Researcher: The target is uracil-DNA glycosylase: MGDVKVVILGQDPYHGPGQAHGLAFSVRPGIATPPSLLNMYKELENTIPGFTRPNHGYLESWARQGVLLLNTVLTVRAGQAHSHASLGWETFTDKVISLINQHREGVVFLLWGSHAQKKGAIIDKQRHHVLKAPHPSPEKALSAHRGFFGCNHFVLANQWLEQRGETPIDWMPVLPAESE

The starting binder is a 93-residue minibinder: SSDFFITLLLALKEFFQALLKIIIEESGDDSEEVEAIRELIDALENGTSPEEVIKKFKKLSKIFKKNSNGDDEEDYYEAIVNALIILEFFFSE

Structure prediction before any mutation:
């Protein structure tokens, strides 16, 4: 029950009314791929033999393989004064991370950016594999000193999983079959 | 284990109790939304099966999607969808 292998902390890309998705970095089929996800695809193209950039940003196939795309911050909408922090979402997602930390072993945590890294500070590095990098946003991916590009996290995650005798993640995102 | 599930449900209950309080303060306590959240909180509190909790979430999601116009209701809808995805990740197979 709950075959979590990899946890990626992030947030939903902005959506139109009624179109929230719930998977970090992911958009539903037919919606333009967000800039941060385009940068993730570029890193994948550079590091995974045979990976070709998909024409969609739907990451449900990663989730089915045990990649938890965890939204740690709800979307902030332009012109809204109401803070999503008042809903206690960050407290709830802290509890989710703590539960995985306490009840699972050998999980790969990809912590991209300072917010994710602060949130992951409680993770036991002897029980789990913690990988840190700058955020894949356009501002951070090309940083002159340290950027997201070259972090190699998709390869390193699979190396860790294989060392534990677990099936690696097929990082090629696929749309669901029409008959499914 | 059952401890993981129960602890996750209690964490969700705390979140939705806070949401319910906010909605009642903003809109009163006689709406379809409030009634549906109360049903969800009761399910979370009574240790209902993952399948039944997911069913209550899906009902709640439909109600809030219908009323979502980019205001506070959209933030509530987003929270509901995100919570459902977490439950489905761990318990839907």
């Amino acid at each position: 029950m709950g075959d979590v292998k990899v946890v990626i902390l992030g947030q939903d890309p902005y959506h139109g009314p009624g179109q929230a998705h719930g998977l970090a970095f992911s958009v539903r089929p037919g919606i333009a791929t967000p800039p941060s996800l385009l940068n993730m695809y570029k890193e994948l193209e550079n590091t995974i033999p045979g990976f070709t950039r998909p024409n969609h940003g739907y990451l449900e196939s990663w989730a089915r393989q045990g990649v938890l795309l965890l939204n740690t911050v709800l979307t902030v909408r332009a012109g809204q004064a109401h803070s999503h922090a008042s809903l206690g979402w960050e407290t709830f997602t802290d509890k989710v991370i703590s539960l995985i930390n306490q009840h699972r072993e050998g999980v790969v945590f990809l912590l991209w950016g300072s917010h994710a890294q602060k949130k992951g500070a409680i993770i036991d590095k002897q029980r789990h594999h913690v990988l840190k990098a700058p955020h894949p946003s356009p501002e951070k991916a090309l940083s002159a000193h340290r950027g997201f590009f070259g972090c190699n996290h998709f390869v390193l995650a699979n190396q860790w999983l294989e060392q534990r005798g677990e099936t690696p993640i097929d990082w090629m995102p696929v749309l669901p079959a029409e008959s499914e | 284990s059952s401890d993981f599930f129960i602890t996750l449900l209690l964490a969700l209950k705390e979140f939705f109790q806070a949401l319910l309080k906010i909605i009642i303060e903003e809109s009163g306590d006689d709406s379809e939304e409030v009634e549906a959240i109360r049903e969800l909180i009761d399910a979370l509190e009574n240790g209902t099966s993952p399948e039944e909790v997911i069913k209550k979430f899906k009902k709640l999601s439909k109600i809030f999607k219908k009323n979502s116009n980019g205001d506070d209701e959209e933030d509530y809808y987003e929270a509901i969808v995100n919570a459902l995805i977490i439950l489905e990740f761990f318990f839907s197979e």

What does the site look like?

Modeller: Binder helix 1 lies against the target's helical F92, K95 and L99. Binder helix 4 runs from target loop residues G18, A20, T75 and R77, past W89, to a hydrophobic patch around V4 and L68. All structures and binding effects here come from computation, not measurement.

Researcher: Is A18->Y + F90->H bad news for binding?

Modeller: Yes, predicted binding suffers badly. Binder F90 rests on target V4, L68 and I100. The more polar histidine hydrogen-bonds to the target's V67 backbone but leaves I100, and the pose shifts. Binder Y18 only grazes target H84. Weaker hydrophobic packing is a plausible cause, though neither replacement is isolated.

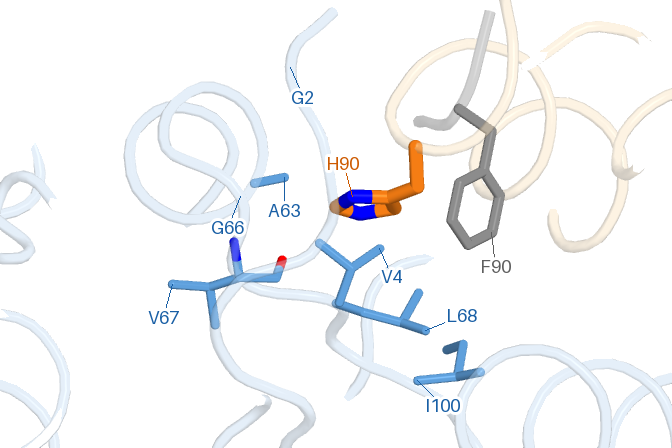
Binder F90->H near target V4, V67, L68 and I100, with the old side chain gray, the new one orange and target residues blue. Throughout, dashed lines are the polar contacts of just the one model drawn; only those that persist from model to model count as bonds in the text.

Researcher: Evaluate the effect of Y77->N + V81->N on affinity.

Modeller: Predicted affinity falls sharply. In binder helix 4, Y77 covers target G18 and A20, and V81 meets target A20 and H21. The asparagines keep only the H21 contact, probably being too small or polar to cover this loop.

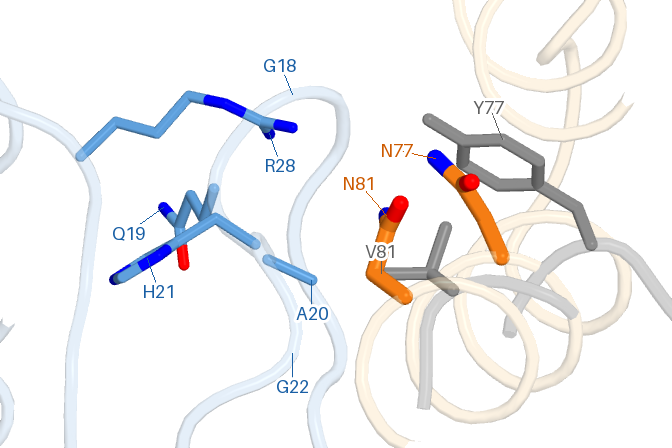
Binder Y77->N + V81->N beside target G18, A20 and H21.

Researcher: Would you expect A18->I + N82->Q + I85->H to destabilise the complex?

Modeller: No, predicted stability stays about the same, so the start remains the running best. Binder Q82 loses asparagine's hydrogen bond to target N71, H85 keeps target L23 but not G22, and I18 brushes target H84 and G88. Binder E78 also loses its hydrogen bonds to target T75. The contacts don't explain why these losses are tolerated.

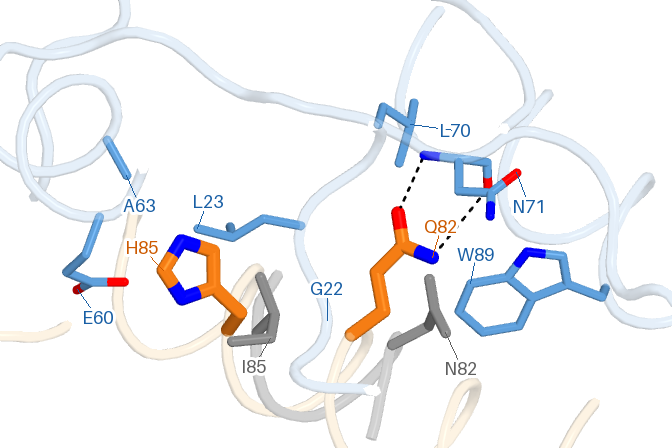
Binder N82->Q + I85->H near target G22, L23, N71 and W89.

Researcher: How would you characterise the impact of K65->R + S68->R + F89->M on the bound state?

Modeller: It is strongly destabilised in the prediction. Both new arginines sit near target R28, where like charges may repel. Binder F89 spans target V4, A63, G66, V67 and L68, while the slimmer methionine keeps V4 and L68 and reaches M1. Either change could be costly.

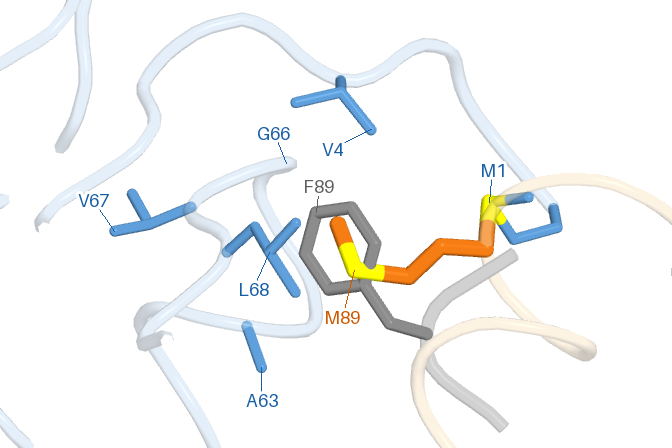
Binder F89->M among target M1, V4, A63 and L68.

Researcher: Is the F4->V + E14->N + D75->V variant likely to gain or lose affinity?

Modeller: It is predicted to lose affinity. Binder V4 still touches target L99 and H103, but two salt bridges disappear: binder E14 to target K95, and binder D75 to target R77. The pose shifts too. Neutral side chains presumably complement these basic residues less well.

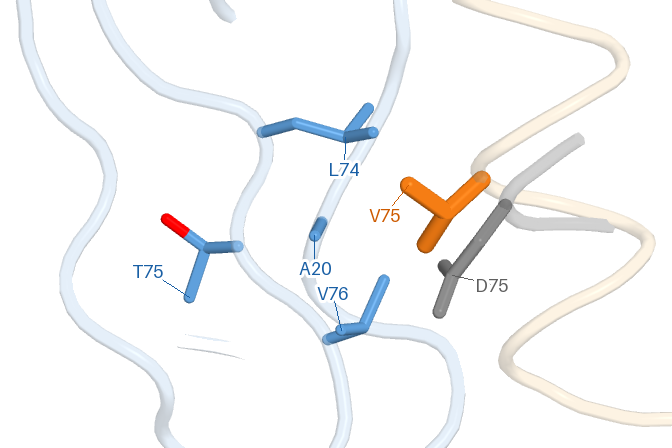
Binder D75->V near target L74 and V76, with the old binder laid onto the new pose.

Researcher: What happens to binding when the binder carries S1->A + F15->Y + D72->N?

Modeller: Predicted binding improves, and this becomes the running best. In helix 1, binder Y15 keeps phenylalanine's packing on target G88 and W89, and its hydroxyl allows a hydrogen bond to the target's A85 backbone. Binder A1 and N72 make no lasting contact. Tyrosine is the likeliest contributor, but all three are carried forward together.

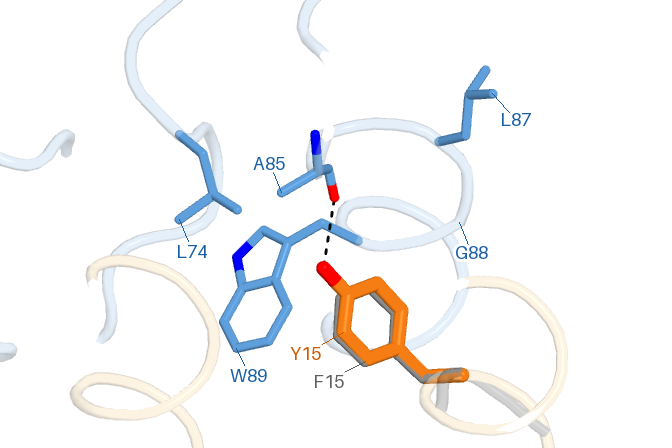
Binder F15->Y beside target A85, G88 and W89.

Researcher: Does E73->Y + N82->Q + F89->M spell trouble for binding?

Modeller: Yes, modelled binding suffers heavily, and the pose shifts. Binder Q82 trades the hydrogen bond to target N71 for backbone bonds to target G22 and L69. Binder M89 again lacks the ring's contacts with target A63, G66 and V67. Binder position 73 stays off the interface.

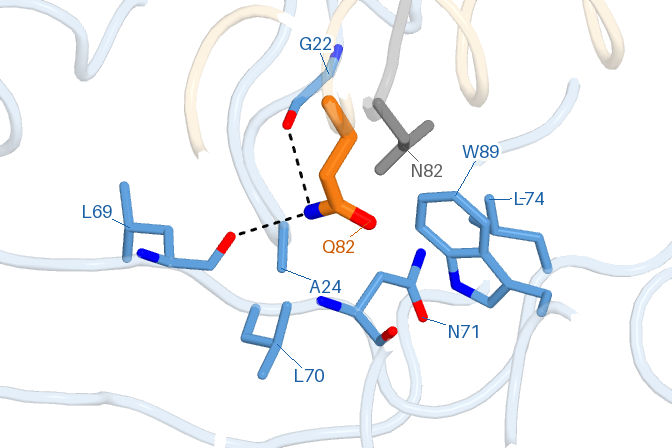
Binder N82->Q near target G22, L69 and N71.

Researcher: How does E74->D + N82->Q affect affinity?

Modeller: Computed affinity drops steeply. Binder D74 still touches target P17 but loses glutamate's hydrogen bond to the G18 backbone, perhaps for lack of reach. Binder Q82 keeps the bond to target N71 here, while binder Y77 leaves target G18 and binder E78 loses its bonds to target T75.

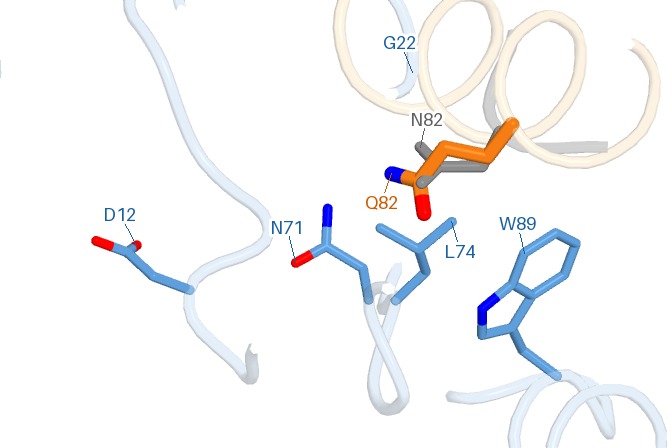
Binder N82->Q beside target G22, N71 and W89.

Researcher: Would Y15->Q + I85->H destabilise the complex?

Modeller: Yes, the complex is predicted to be less stable. Binder Q15 keeps target W89 but loses the G88 contact and the A85 backbone bond. Binder H85 meets target G22 and L23 just as isoleucine does, so the missing aromatic ring is the stronger suspect.

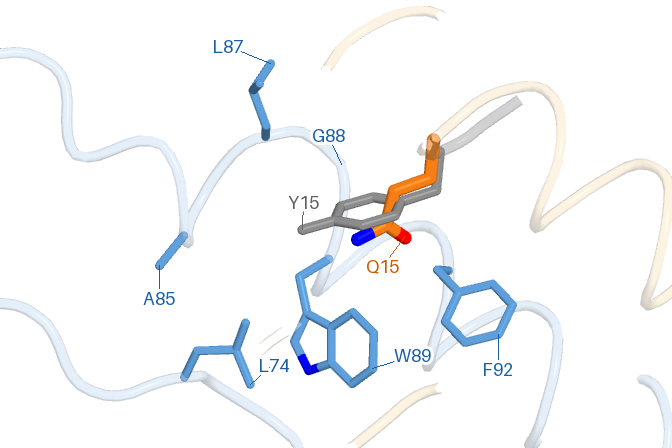
Binder Y15->Q near target A85, G88 and W89.

Researcher: What is the impact of I22->E + I85->H on the bound state?

Modeller: It is essentially unaltered in the prediction, and neither replacement is kept. Binder I22 only skims target H84 and L87, whereas glutamate packs against H84 and hydrogen-bonds to its backbone. Binder H85 preserves the contacts with target G22 and L23. An added hydrogen bond need not bring a net gain.

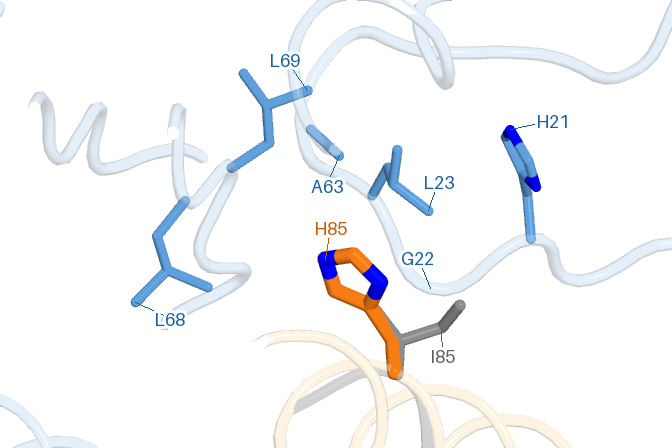
Binder I85->H beside target G22 and L23.

Researcher: Assess whether E14->D + N72->H + E78->N gains or loses affinity.

Modeller: It is expected to lose a great deal, with a shifted pose. Binder E78 hydrogen-bonds to target H15 and T75, while the shorter asparagine bonds to the target's H21 backbone instead. Binder D14 loses the salt bridge to target K95, and binder H72 gains a contact with target R77. Both glutamates may need their length.

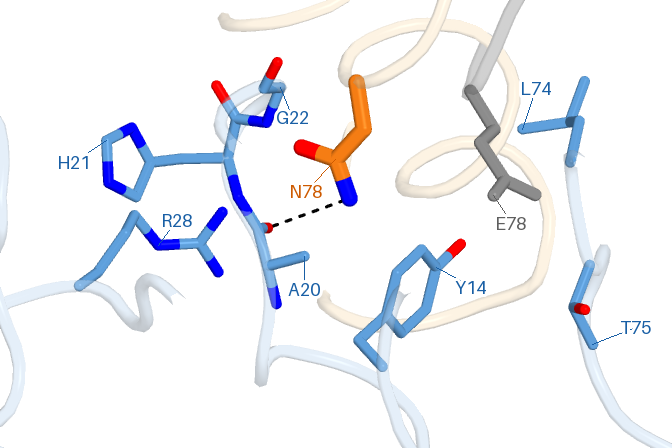
Binder E78->N near target A20, H21 and T75.

Researcher: What happens to binding with D3->E + T7->E?

Modeller: Binding is predicted to improve, and both replacements join the running best. In helix 1, binder E7 retains threonine's contact with target L99 and adds a salt bridge to K95 and a hydrogen bond to H103. Binder E3 packs against target H103, which aspartate hardly reaches. Long acidic side chains seem to suit this helix, though their separate shares are unknown.

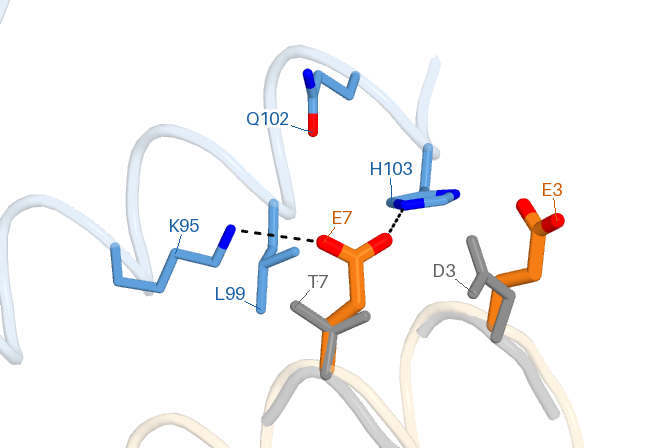
Binder D3->E + T7->E facing target K95, L99 and H103.

Researcher: Is A79->M + N82->Q bad news for binding?

Modeller: Yes, predicted binding is much weaker. Binder N82 hydrogen-bonds to target D12 and N71 in the running best, and glutamine does neither. Binder M79 presses on target L74 and A85, which alanine only grazes, and binder Y15 loses its bond to A85. The extra bulk may crowd this area.

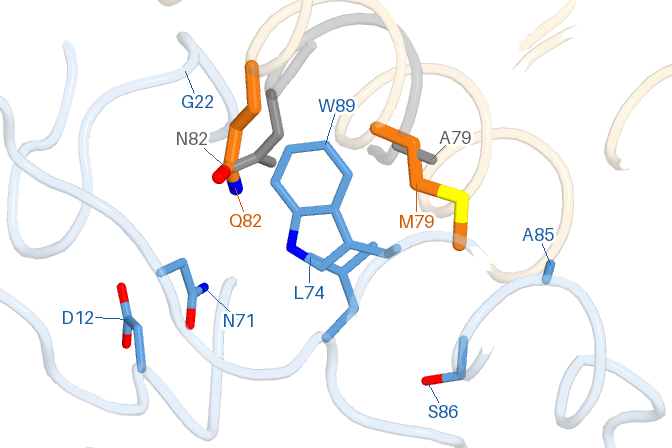
Binder A79->M + N82->Q near target D12, N71, L74 and A85.

Researcher: Evaluate the effect of Y77->R + F89->M on affinity.

Modeller: Modelled affinity decreases greatly, and the pose shifts. Binder R77 gives up tyrosine's packing on target G18 and A20 and puts positive charge near target R28. Binder M89 loses target A63 and V67. Both sites appear to prefer aromatic rings, although neither replacement is seen alone.

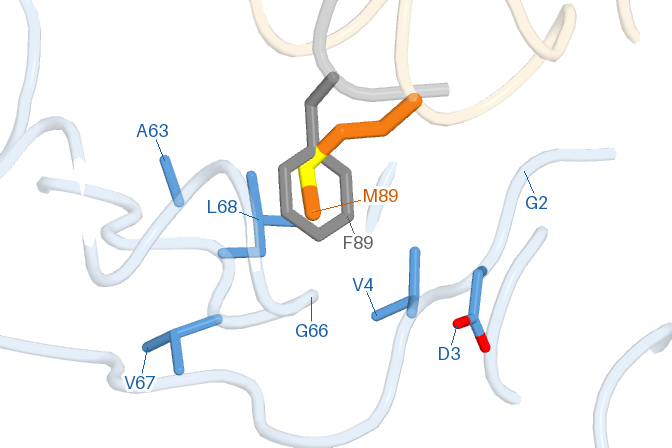
Binder F89->M near target V4, A63, V67 and L68.

Researcher: Would you expect E78->L + I85->H to destabilise the complex?

Modeller: Yes, the prediction is a less stable complex. Binder L78 removes a like-charge pairing with target D12 and touches target P13 and L74, but cannot make glutamate's side-chain hydrogen bonds to T75. Binder H85 retains target G22 and L23 and appears in neutral variants, so leucine is the likelier cause.

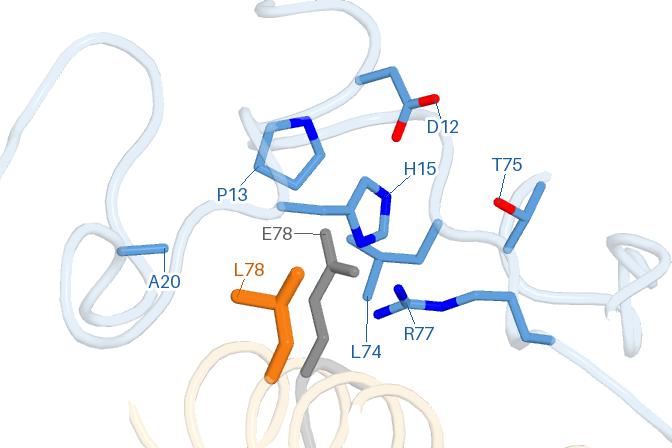
Binder E78->L among target D12, P13, L74 and T75.

Researcher: How would you characterise the bound state with E26->Q + V81->G + N82->Q?

Modeller: It is computed to be far less stable, in a shifted pose. Binder Q26 loses the hydrogen bond to target H84. Binder G81 sheds valine's packing on target A20 and H21, and glycine may also loosen the helix. Binder Q82 bonds to the backbones of target G22 and L69 in place of D12 and N71.

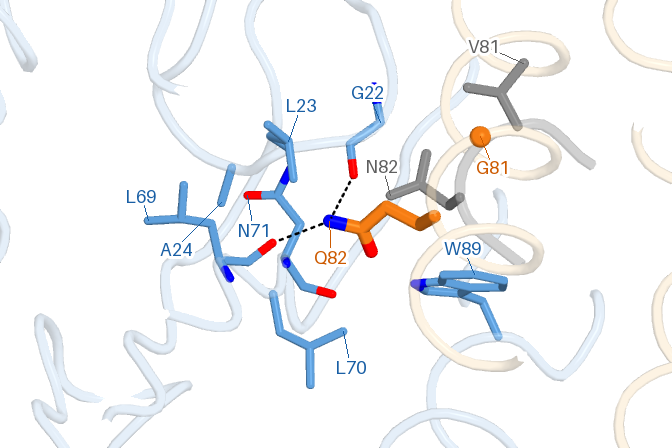
Binder V81->G + N82->Q near target G22, L69 and N71.

Researcher: Is D75->N + F90->Y likely to gain or lose affinity?

Modeller: A large loss is predicted, with a different pose. Binder N75 loses the salt bridge to target R77. Binder Y90 leaves target I100 and hydrogen-bonds to the backbones of target A63 and V67. As with histidine, a polar group here may draw the ring away from its hydrophobic seat.

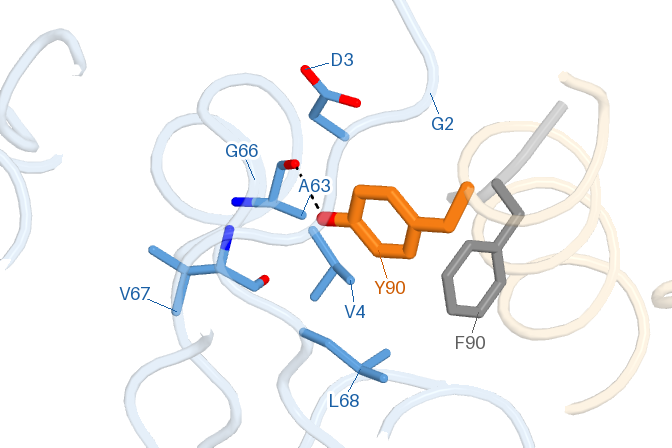
Binder F90->Y near target V4, A63, V67 and L68.

Researcher: Which design is best overall?

Modeller: The one carrying S1->A + D3->E + T7->E + F15->Y + D72->N. It is predicted to bind better than the start, with a confidently modelled interface: ASEFFIELLLALKEYFQALLKIIIEESGDDSEEVEAIRELIDALENGTSPEEVIKKFKKLSKIFKKNSNGDNEEDYYEAIVNALIILEFFFSE

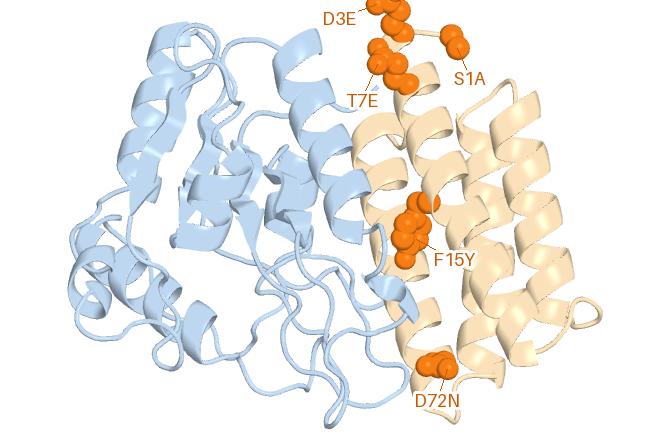
The final complex, with the target pale blue, the binder pale orange and side chains that differ from the start as orange spheres.

Researcher: What does this target want from a binder?

Modeller: With replacements always grouped, individual preferences are inferences. On binder helix 4, the predictions favor phenylalanines at 89 and 90 for the target's V4 and L68 patch, and Y77 and V81 over the target's G18 to H21 loop. They favor binder E74 reaching the target's G18 backbone, D75 pairing with target R77, and E78 bonding to target T75. Asparagine looks safer at binder 82, although one glutamine variant holds level, while binder 85 can accept histidine.

On binder helix 1, they favor tyrosine at 15, against target A85 and W89, and glutamates at 3, 7 and 14 along the target's K95 to H103 helix. The predictions argue against positive charge near target R28, polar rings at binder 90, giving up the interface's aromatic side chains, and shortening or neutralising the acids that reach the target.